The target was the regulatory protein RecX from Enterovirga, possibly a single domain of it.

Target sequence: MTQLSRSDRPRPVTRLCLERAALHYLERYASSSENLRRVLTDKVRRRLGPGEPVAGEVASTIAEVIQRLAQGGFLDDRSYAEAKVGSLLRRGASLRAVRSKLRGKGVGEETIAAALAGHSPDELALARRYAERRRLGPWRTRPDPKARDRDLASLCRAGFPYAIARAALEPES

Starting minibinder: MDFDDKFTREEVREMFKELLKDKDIDSEEIIDKAMKRYDKMIKNGFVNDDVLVKLIFKRVASQ

The two are predicted to dock like this:
């Protein structure tokens, strides 16, 4: 049996390969467990080509790597969510936008709710911060009497409840 | 597994010592804490290389 050329074949996905990829990612980025699972899965998919499924054995190996990292204290979804919530709230993100972003990162709904509760966010203050950053309403540099409906729509599109959006565009007393 | 290890345990301890020295920290307590985390990860089958050491150091030194 002739030996196959190794230069023309993709290397097999090994546990060692997945461990190194996970460690490299975590050295650079904070992550949820599910986000890291997606990152590793995507790396495998790129090796396999478009539309190829990840084998069950590889998926199980990824899960084992994630579990061991969590047991070692290098993955903590609650801590990740709390930091991400803080960052988003500082930028004036609406609560709806915060939930959507964390959900997109694979954080569970209960963890999202707990992280938000821990920050005790003031949604009116968030809407005012958003409006200030976007120069809406009282933060416009030039008066524009026709802009109020557009500014209100902008805040609602950003995820603020209508009553909050309307209050945010009123001058503070 | 021992045949494939990049570093001895003593070498890893020296790596932590050097990383702490670069931050002007000379603490046997922090080194011991880092070695505890290292030992746990190796026991759980993780690769013995510089990325693991750097990750552990980052987590221990930032606390």
């Amino acid at each position: 049996m002739t030996q196959l050329s190794r230069s023309d074949r993709p290397r097999p996905v090994t546990r060692l390969c997945l461990e190194r990829a996970a460690l490299h990612y975590l050295e650079r980025y904070a992550s949820s467990s599910e986000n890291l699972r997606r990152v590793l899965t995507d790396k495998v998919r790129r090796r396999l080509g478009p539309g190829e499924p990840v084998a069950g054995e590889v998926a199980s190996t990824i899960a084992e790597v994630i579990q061991r990292l969590a047991q070692g204290g290098f993955l903590d979804d609650r801590s990740y969510a709390e930091a991400k919530v803080g960052s988003l709230l500082r930028r004036g993100a609406s609560l709806r936008a915060v939930r959507s972003k964390l959900r997109g990162k694979g954080v569970g709904e209960e963890t999202i709710a707990a992280a938000l509760a821990g920050h005790s966010p003031d949604e009116l203050a968030l809407a005012r911060r958003y409006a200030e950053r976007r120069r809406l309403g009282p933060w416009r540099t030039r008066p524009d009497p026709k802009a109020r409906d557009r500014d209100l729509a902008s805040l609602c599109r950003a995820g603020f409840p209508y009553a909050i959006a309307r209050a945010a565009l009123e001058p503070e007393s | 597994m021992d045949f494939d290890d990049k570093f001895t345990r003593e070498e890893v301890r020296e790596m932590f010592k050097e990383l702490l020295k670069d931050k002007d920290i000379d603490s046997e307590e922090i080194i011991d804490k880092a070695m505890k985390r290292y030992d746990k990860m190796i026991k759980n089958g993780f690769v013995n290389d510089d990325v693991l050491v750097k990750l552990i150091f980052k987590r221990v030194a930032s606390q």

Every structure and change in binding described here is a computer model's prediction rather than an experimental observation.

## Step 1: positions 44 and 49

With p.Asn44Ser/p.Asp49Lys, the binder was level with the starting design by the score. In its second helix, Ser44 rested against target Arg68 but lacked the backbone hydrogen bond Asn44 had made there. In the following loop, Lys49 gave up the salt bridge from Asp49 to target Arg20. New contacts, including binder Met41 against target Arg68 and Leu69, may have offset the losses. The starting design remained the parent, the best design so far and the basis for the next swap.

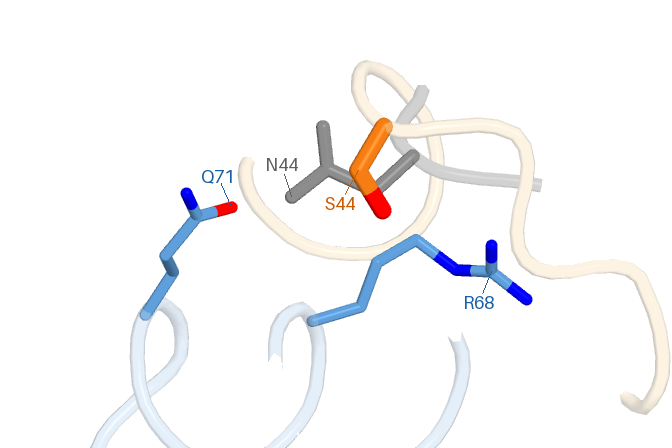
The p.Asn44Ser swap near target Arg68 and Gln71, with the old side chain gray, the new one orange and target residues blue. Each close-up shows one of several predicted models, with close polar atoms joined by dashes; a bond that most other predictions lack is treated as absent in the text.

## Step 2: position 44

The swap p.Asn44Leu was far superior by the score and gave a new parent. Instead of the backbone hydrogen bond to target Arg68, Leu44 lay against target Gln71, probably covering the nonpolar part of that side chain. Binder Met41 also reached target Gly72, and binder Arg59 gained a hydrogen bond to the backbone of target Gly73.

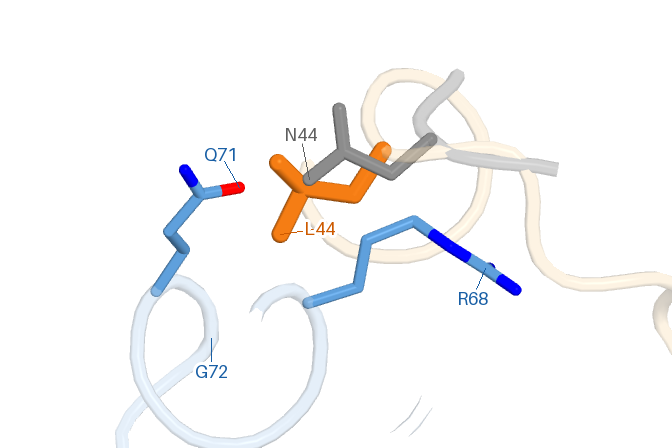
The p.Asn44Leu swap beside target Arg68, Gln71 and Gly72.

## Step 3: positions 45 and 46

The pair p.Gly45Glu/p.Phe46His proved far inferior by the score, and no reliable bound arrangement emerged. In the parent's loop, Gly45 had formed a backbone hydrogen bond with target Arg15, while Phe46 sat against target Glu19, Arg68 and Leu69. Losing glycine's flexibility or making the ring polar could each have been responsible.

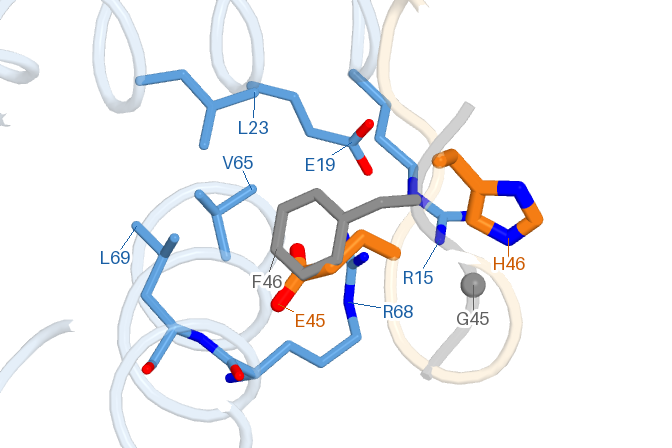
The p.Gly45Glu/p.Phe46His variant laid onto the parent's pose, with target Arg15, Glu19, Leu23, Val65, Arg68 and Leu69.

## Step 4: position 51

By the score, p.Val51Pro was superior, and it was carried forward. Near the start of the binder's third helix, Val51 had touched target Leu23 and His24, whereas Pro51 met Arg20 and Leu23. Proline is often well tolerated in a helix's first turn, and its rigid ring may have steadied this one. The gain came although binder Arg37 lost its hydrogen bond to the backbone of target Gly72.

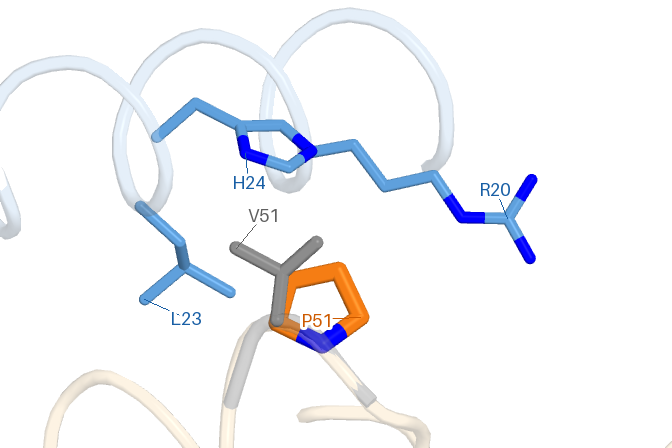
The p.Val51Pro swap near target Arg20, Leu23 and His24.

## Step 5: positions 5 and 41

Combining p.Asp5Gly/p.Met41Gln left the design far inferior by the score. Binder position 5 had no stable contact with the target in either form. In the second helix, Gln41 kept methionine's contacts with target Gly72 and Phe74 and added a hydrogen bond to the Gly72 backbone. Burying a polar amide beside Phe74 may have been costly, though Gly5 could also have contributed.

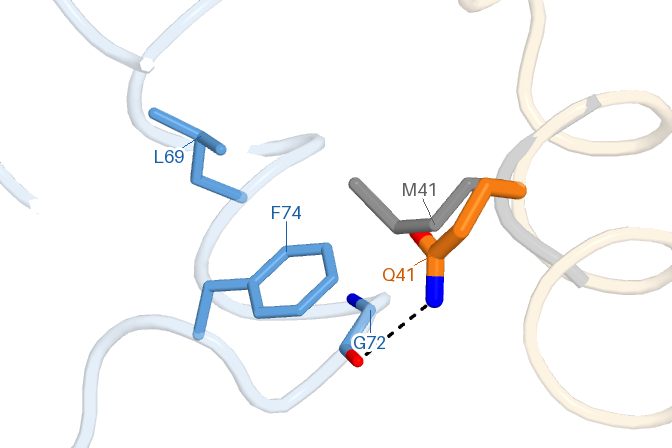
The p.Met41Gln swap beside target Leu69, Gly72 and Phe74.

## Step 6: position 47

On its own, p.Val47Ser was far inferior to the parent by the score. Val47, in the binder's loop, had leaned on target Leu16, but the smaller, polar serine found no lasting partner. Losing that hydrophobic contact plausibly mattered here, even though binder Arg37 gained a hydrogen bond to the backbone of target Gly73.

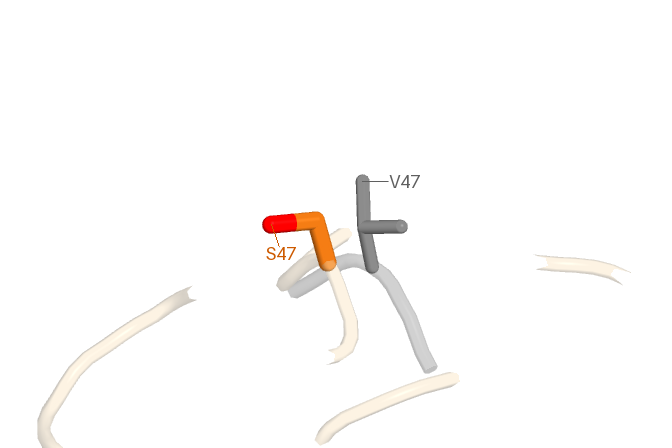
The p.Val47Ser swap, with the old binder laid onto the new pose and no target residue close enough to draw.

## Step 7: positions 40 and 44

The variant p.Lys40Gln/p.Leu44Met came out far inferior by the score. Binder Lys40 had hydrogen-bonded to the backbone of target Gln71 and lain against Gly72, whereas Gln40 only grazed Gln71. Met44 kept leucine's contact with Gln71 and added Gly72. Lysine's long, charged side chain may have suited the exposed carbonyls at the end of this target helix, but neither swap was tested alone.

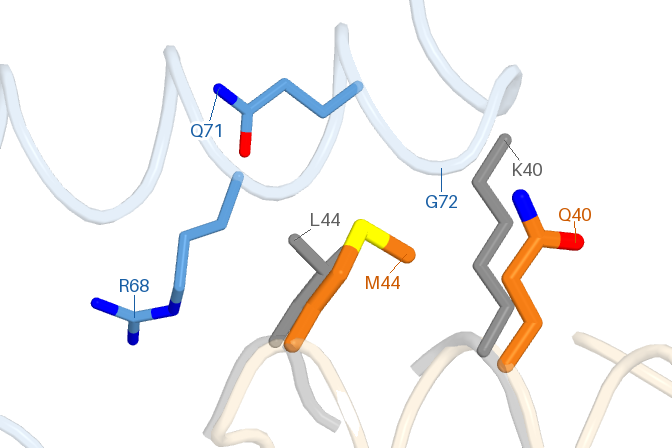
The p.Lys40Gln/p.Leu44Met swaps near target Arg68, Gln71 and Gly72.

## Step 8: position 55

Introducing p.Leu55His made the binder far inferior by the score, and the model could not place it with confidence. From the third helix, Leu55 had nestled against target Leu26 and Phe74. A flat, polar imidazole was probably a poor match for these two hydrophobic side chains.

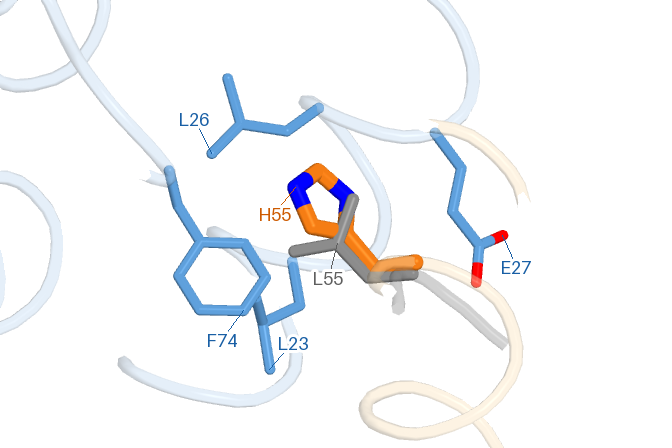
The p.Leu55His swap with target Leu23, Leu26, Glu27 and Phe74.

## Step 9: position 46

The score showed p.Phe46Met to be inferior to the parent. Met46 preserved the binder's contacts with target Glu19 and Arg68 and touched Leu23, but no longer reached Leu69, which binder Met41 now met. A flexible hydrophobic chain apparently filled this site between two target helices less well than a broad, rigid ring.

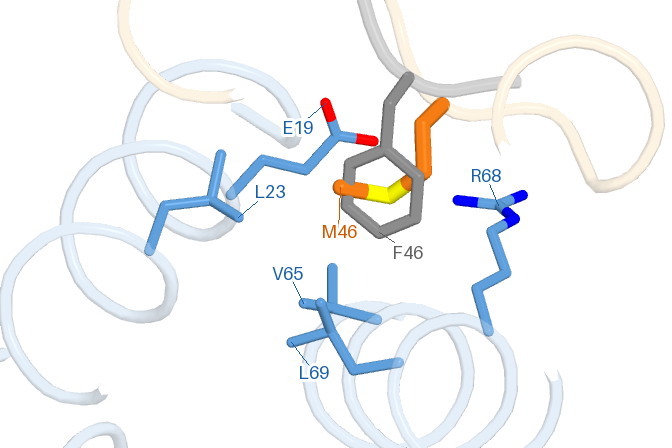
The p.Phe46Met swap among target Glu19, Leu23, Val65, Arg68 and Leu69.

## Step 10: position 52

With p.Leu52Val, the design was far inferior by the score. Leu52, in the binder's third helix, had pressed against target Leu23, which the shorter valine scarcely reached. Binder Met41 also lost contact with target Gly72. Reach probably mattered, and valine's weaker preference for helices may have added to the cost.

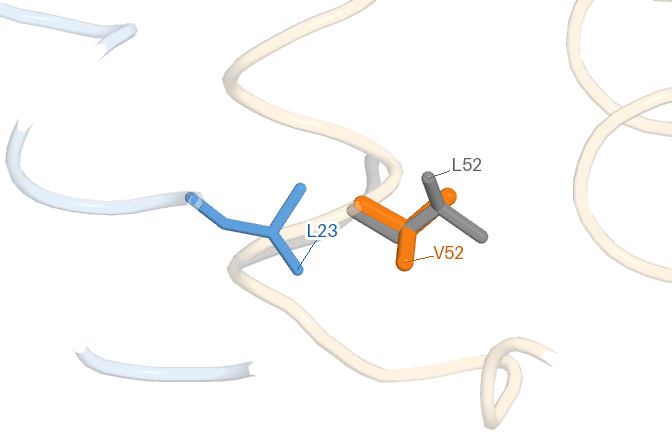
The p.Leu52Val swap beside target Leu23.

## Step 11: positions 37 and 56

Together, p.Arg37Met/p.Ile56Val were superior by the score, and both entered the parent. In the binder's second helix, Arg37 had only brushed target Phe74, whereas Met37 settled against it. Position 56, in the third helix, made marginal contact with Phe74 before and after. Better nonpolar cover for that ring is a plausible explanation, although the two swaps were never separated.

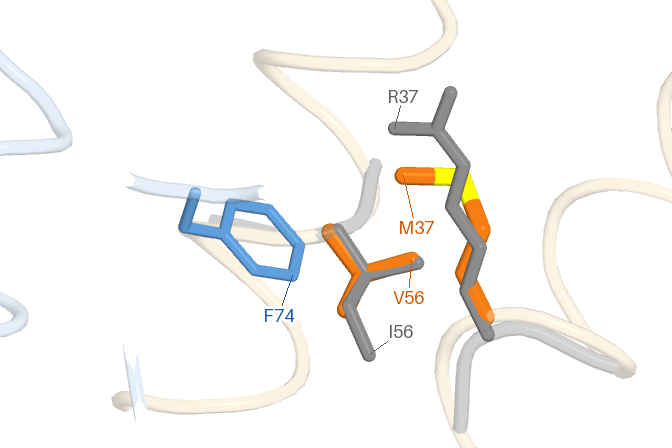
The p.Arg37Met/p.Ile56Val swaps around target Phe74.

## Step 12: position 41

The single swap p.Met41Asn was inferior by the score. Like glutamine earlier, Asn41 retained contact with target Gly72 and Phe74 and hydrogen-bonded to the Gly72 backbone. Binder Leu52 and Val56 closed in on Phe74, but binder Lys40, Phe46 and Arg59 each lost a contact. Both amide variants suggested that an extra hydrogen bond could not replace methionine's nonpolar bulk.

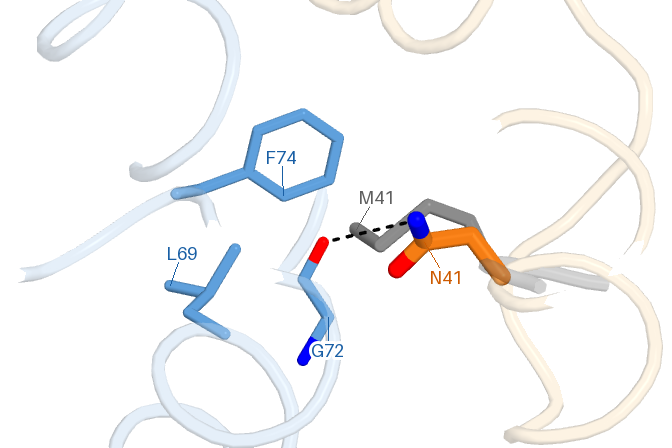
The p.Met41Asn swap near target Leu69, Gly72 and Phe74.

## Step 13: position 44

By the score, p.Leu44Glu was far inferior. In the current parent, Leu44 both touched target Gln71 and made a backbone hydrogen bond with target Arg68. Glu44 kept only the hydrogen bond and formed no salt bridge with the arginine, while binder Arg59 lost its bond to target Gly73. The charge seemingly brought nothing to repay the lost packing.

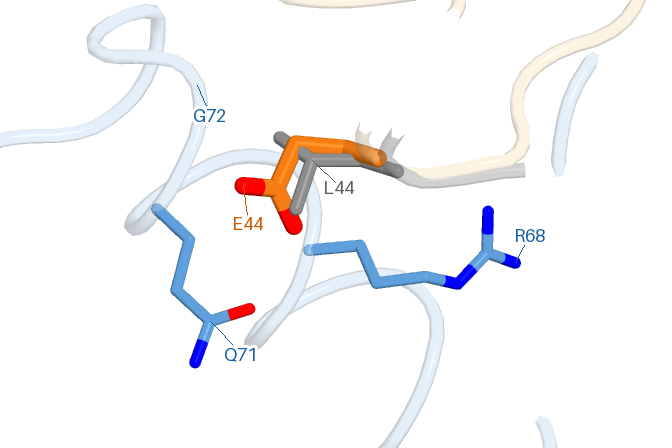
The p.Leu44Glu swap beside target Arg68, Gln71 and Gly72.

## Step 14: position 44

The swap p.Leu44Tyr was far inferior to the parent by the score. Tyr44 kept both of leucine's interactions and also lay against target Arg68, and binder Met41 gained target Leu69. These contacts did not explain the drop. Leucine's compact shape may simply have fitted better than a bulky ring.

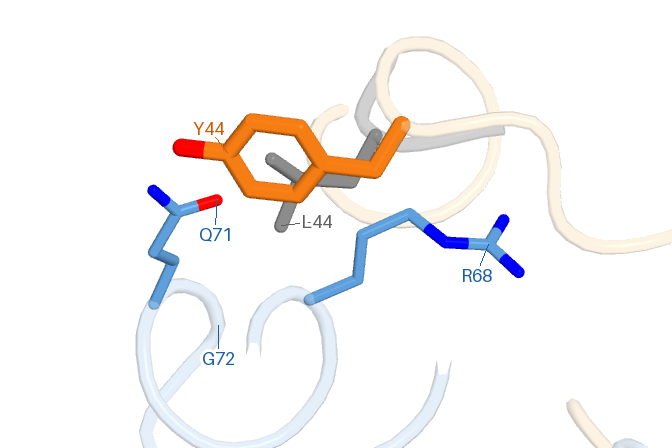
The p.Leu44Tyr swap with target Arg68, Gln71 and Gly72.

## Step 15: position 47

Tried on the newer parent, p.Val47Ser was about even with it by the score and was not adopted. Ser47 traded valine's packing on target Leu16 for glancing contact with Leu16 and Glu19. Meanwhile, binder Pro51 gained target Arg20 and binder Leu52 gained target Leu23, perhaps compensating. The contrast with step 6 suggested that this swap's cost depended on the surrounding design.

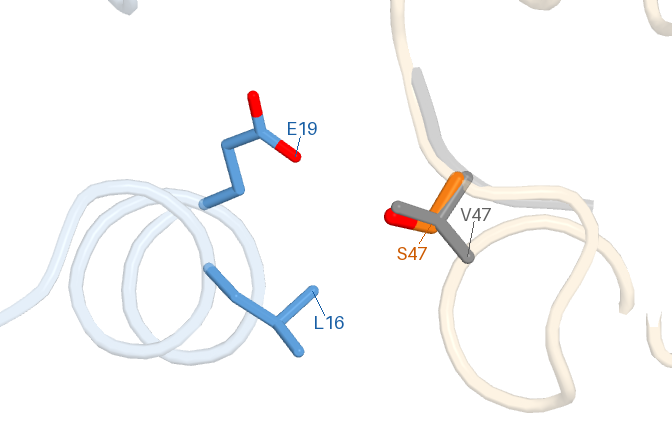
The p.Val47Ser swap near target Leu16 and Glu19.

## Step 16: positions 20 and 47

The combination p.Leu20Ala/p.Val47Ser was inferior by the score. Ser47 now hydrogen-bonded to target Glu19 in place of valine's contact with Leu16. Binder position 20, in the first helix, had no steady hold on the target as either residue. Since serine alone had been neutral on this parent, Ala20 was the likelier cause, perhaps by loosening the binder's own fold.

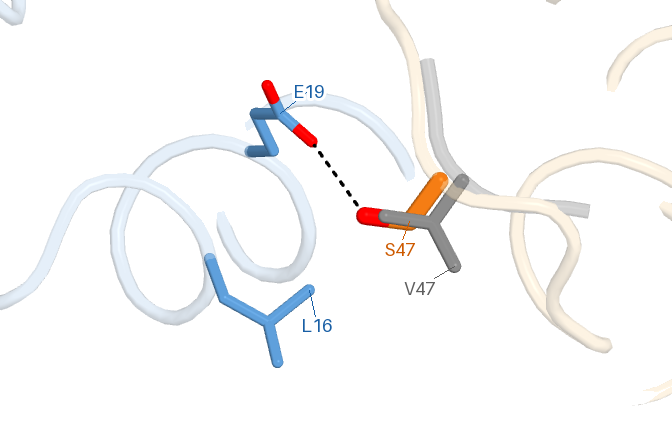
The p.Val47Ser swap beside target Leu16 and Glu19.

## Step 17: positions 49 and 58

With p.Asp49Asn/p.Lys58Glu, the binder was inferior to its parent by the score. Neutral Asn49 lost the salt bridge to target Arg20. In the third helix, Lys58 had rested on target Glu27, which the like-charged Glu58 hardly touched. Both swaps reduced charge complementarity, but step 1 had lost the same salt bridge without a net penalty, so that loss need not have been the cause.

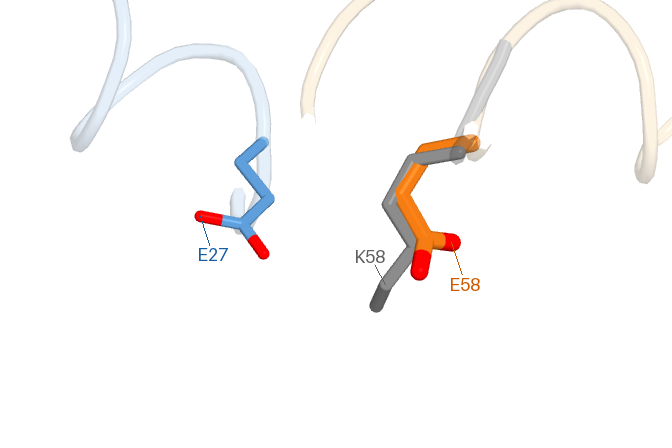
The p.Lys58Glu swap next to target Glu27.

## Step 18: position 59

The score put p.Arg59Lys on a par with the parent, which was retained. From the third helix, Arg59 had hydrogen-bonded to the backbones of target Gly73 and Phe74 while lying against Phe74. Lys59 kept all but the bond to Phe74, suggesting that either long, positive side chain could serve this target loop.

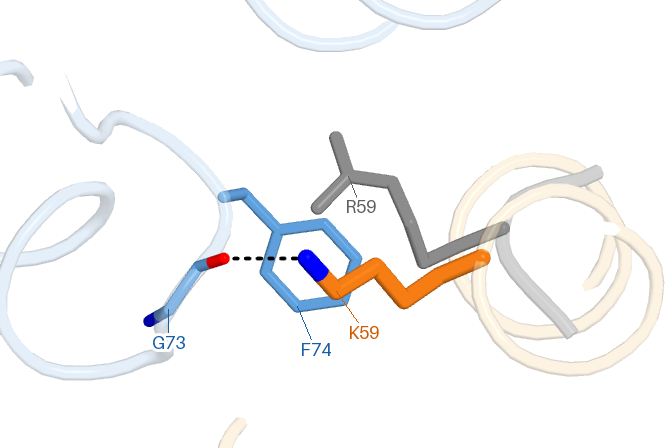
The p.Arg59Lys swap near target Gly73 and Phe74.

## Step 19: position 46

The swap p.Phe46Asp was far inferior by the score and yielded no trustworthy model of the complex. Binder Phe46 had spanned target Glu19, Leu23, Arg68 and Leu69. A short carboxylate would probably leave the leucines uncovered and put negative charge near Glu19.

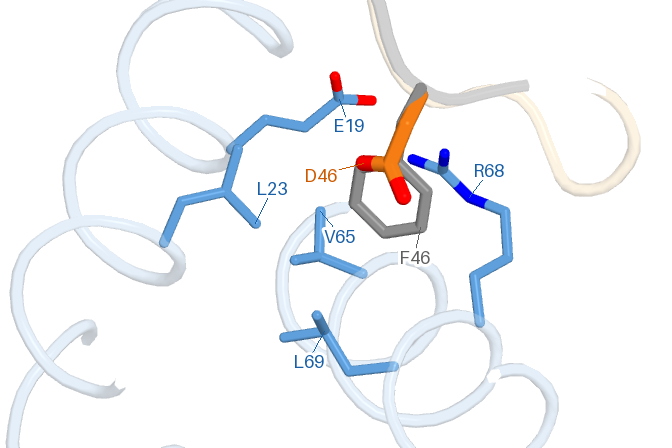
The p.Phe46Asp variant laid onto the parent's pose, with target Glu19, Leu23, Val65, Arg68 and Leu69.

## What the predictions favor

The best design came from step 11 and carried p.Arg37Met/p.Asn44Leu/p.Val51Pro/p.Ile56Val. It was far superior to the start by the score, and its interface was predicted with confidence.

Final sequence: MDFDDKFTREEVREMFKELLKDKDIDSEEIIDKAMKMYDKMIKLGFVNDDPLVKLVFKRVASQ

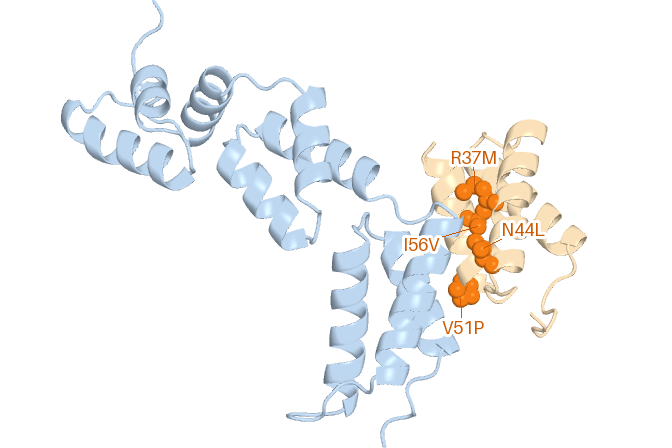
The whole final complex, with the target pale blue, the binder pale orange and side chains that differ from the start as orange spheres.

The predictions favored a well-fitted hydrophobic center. On the binder, that meant an aromatic Phe46 against target Leu23 and Leu69, Leu55 against target Leu26 and Phe74, and Met41 against target Phe74, joined by Met37 in a paired swap. They also favored leucine at 44 beside target Gln71, proline at 51 by target Leu23, and leucine's full length at 52. Val47 against target Leu16 was the safer choice, though its importance varied.

Around that center, the favored design placed Lys40 at the backbone of target Gln71, Asp49 opposite target Arg20 and Lys58 by target Glu27, although none was tested alone. Arginine or lysine served at 59. The predictions argued against polar residues at binder positions 41, 46 and 55, glutamate or tyrosine at 44, and shortening Leu52, and an added hydrogen bond or contact did not by itself make a better design.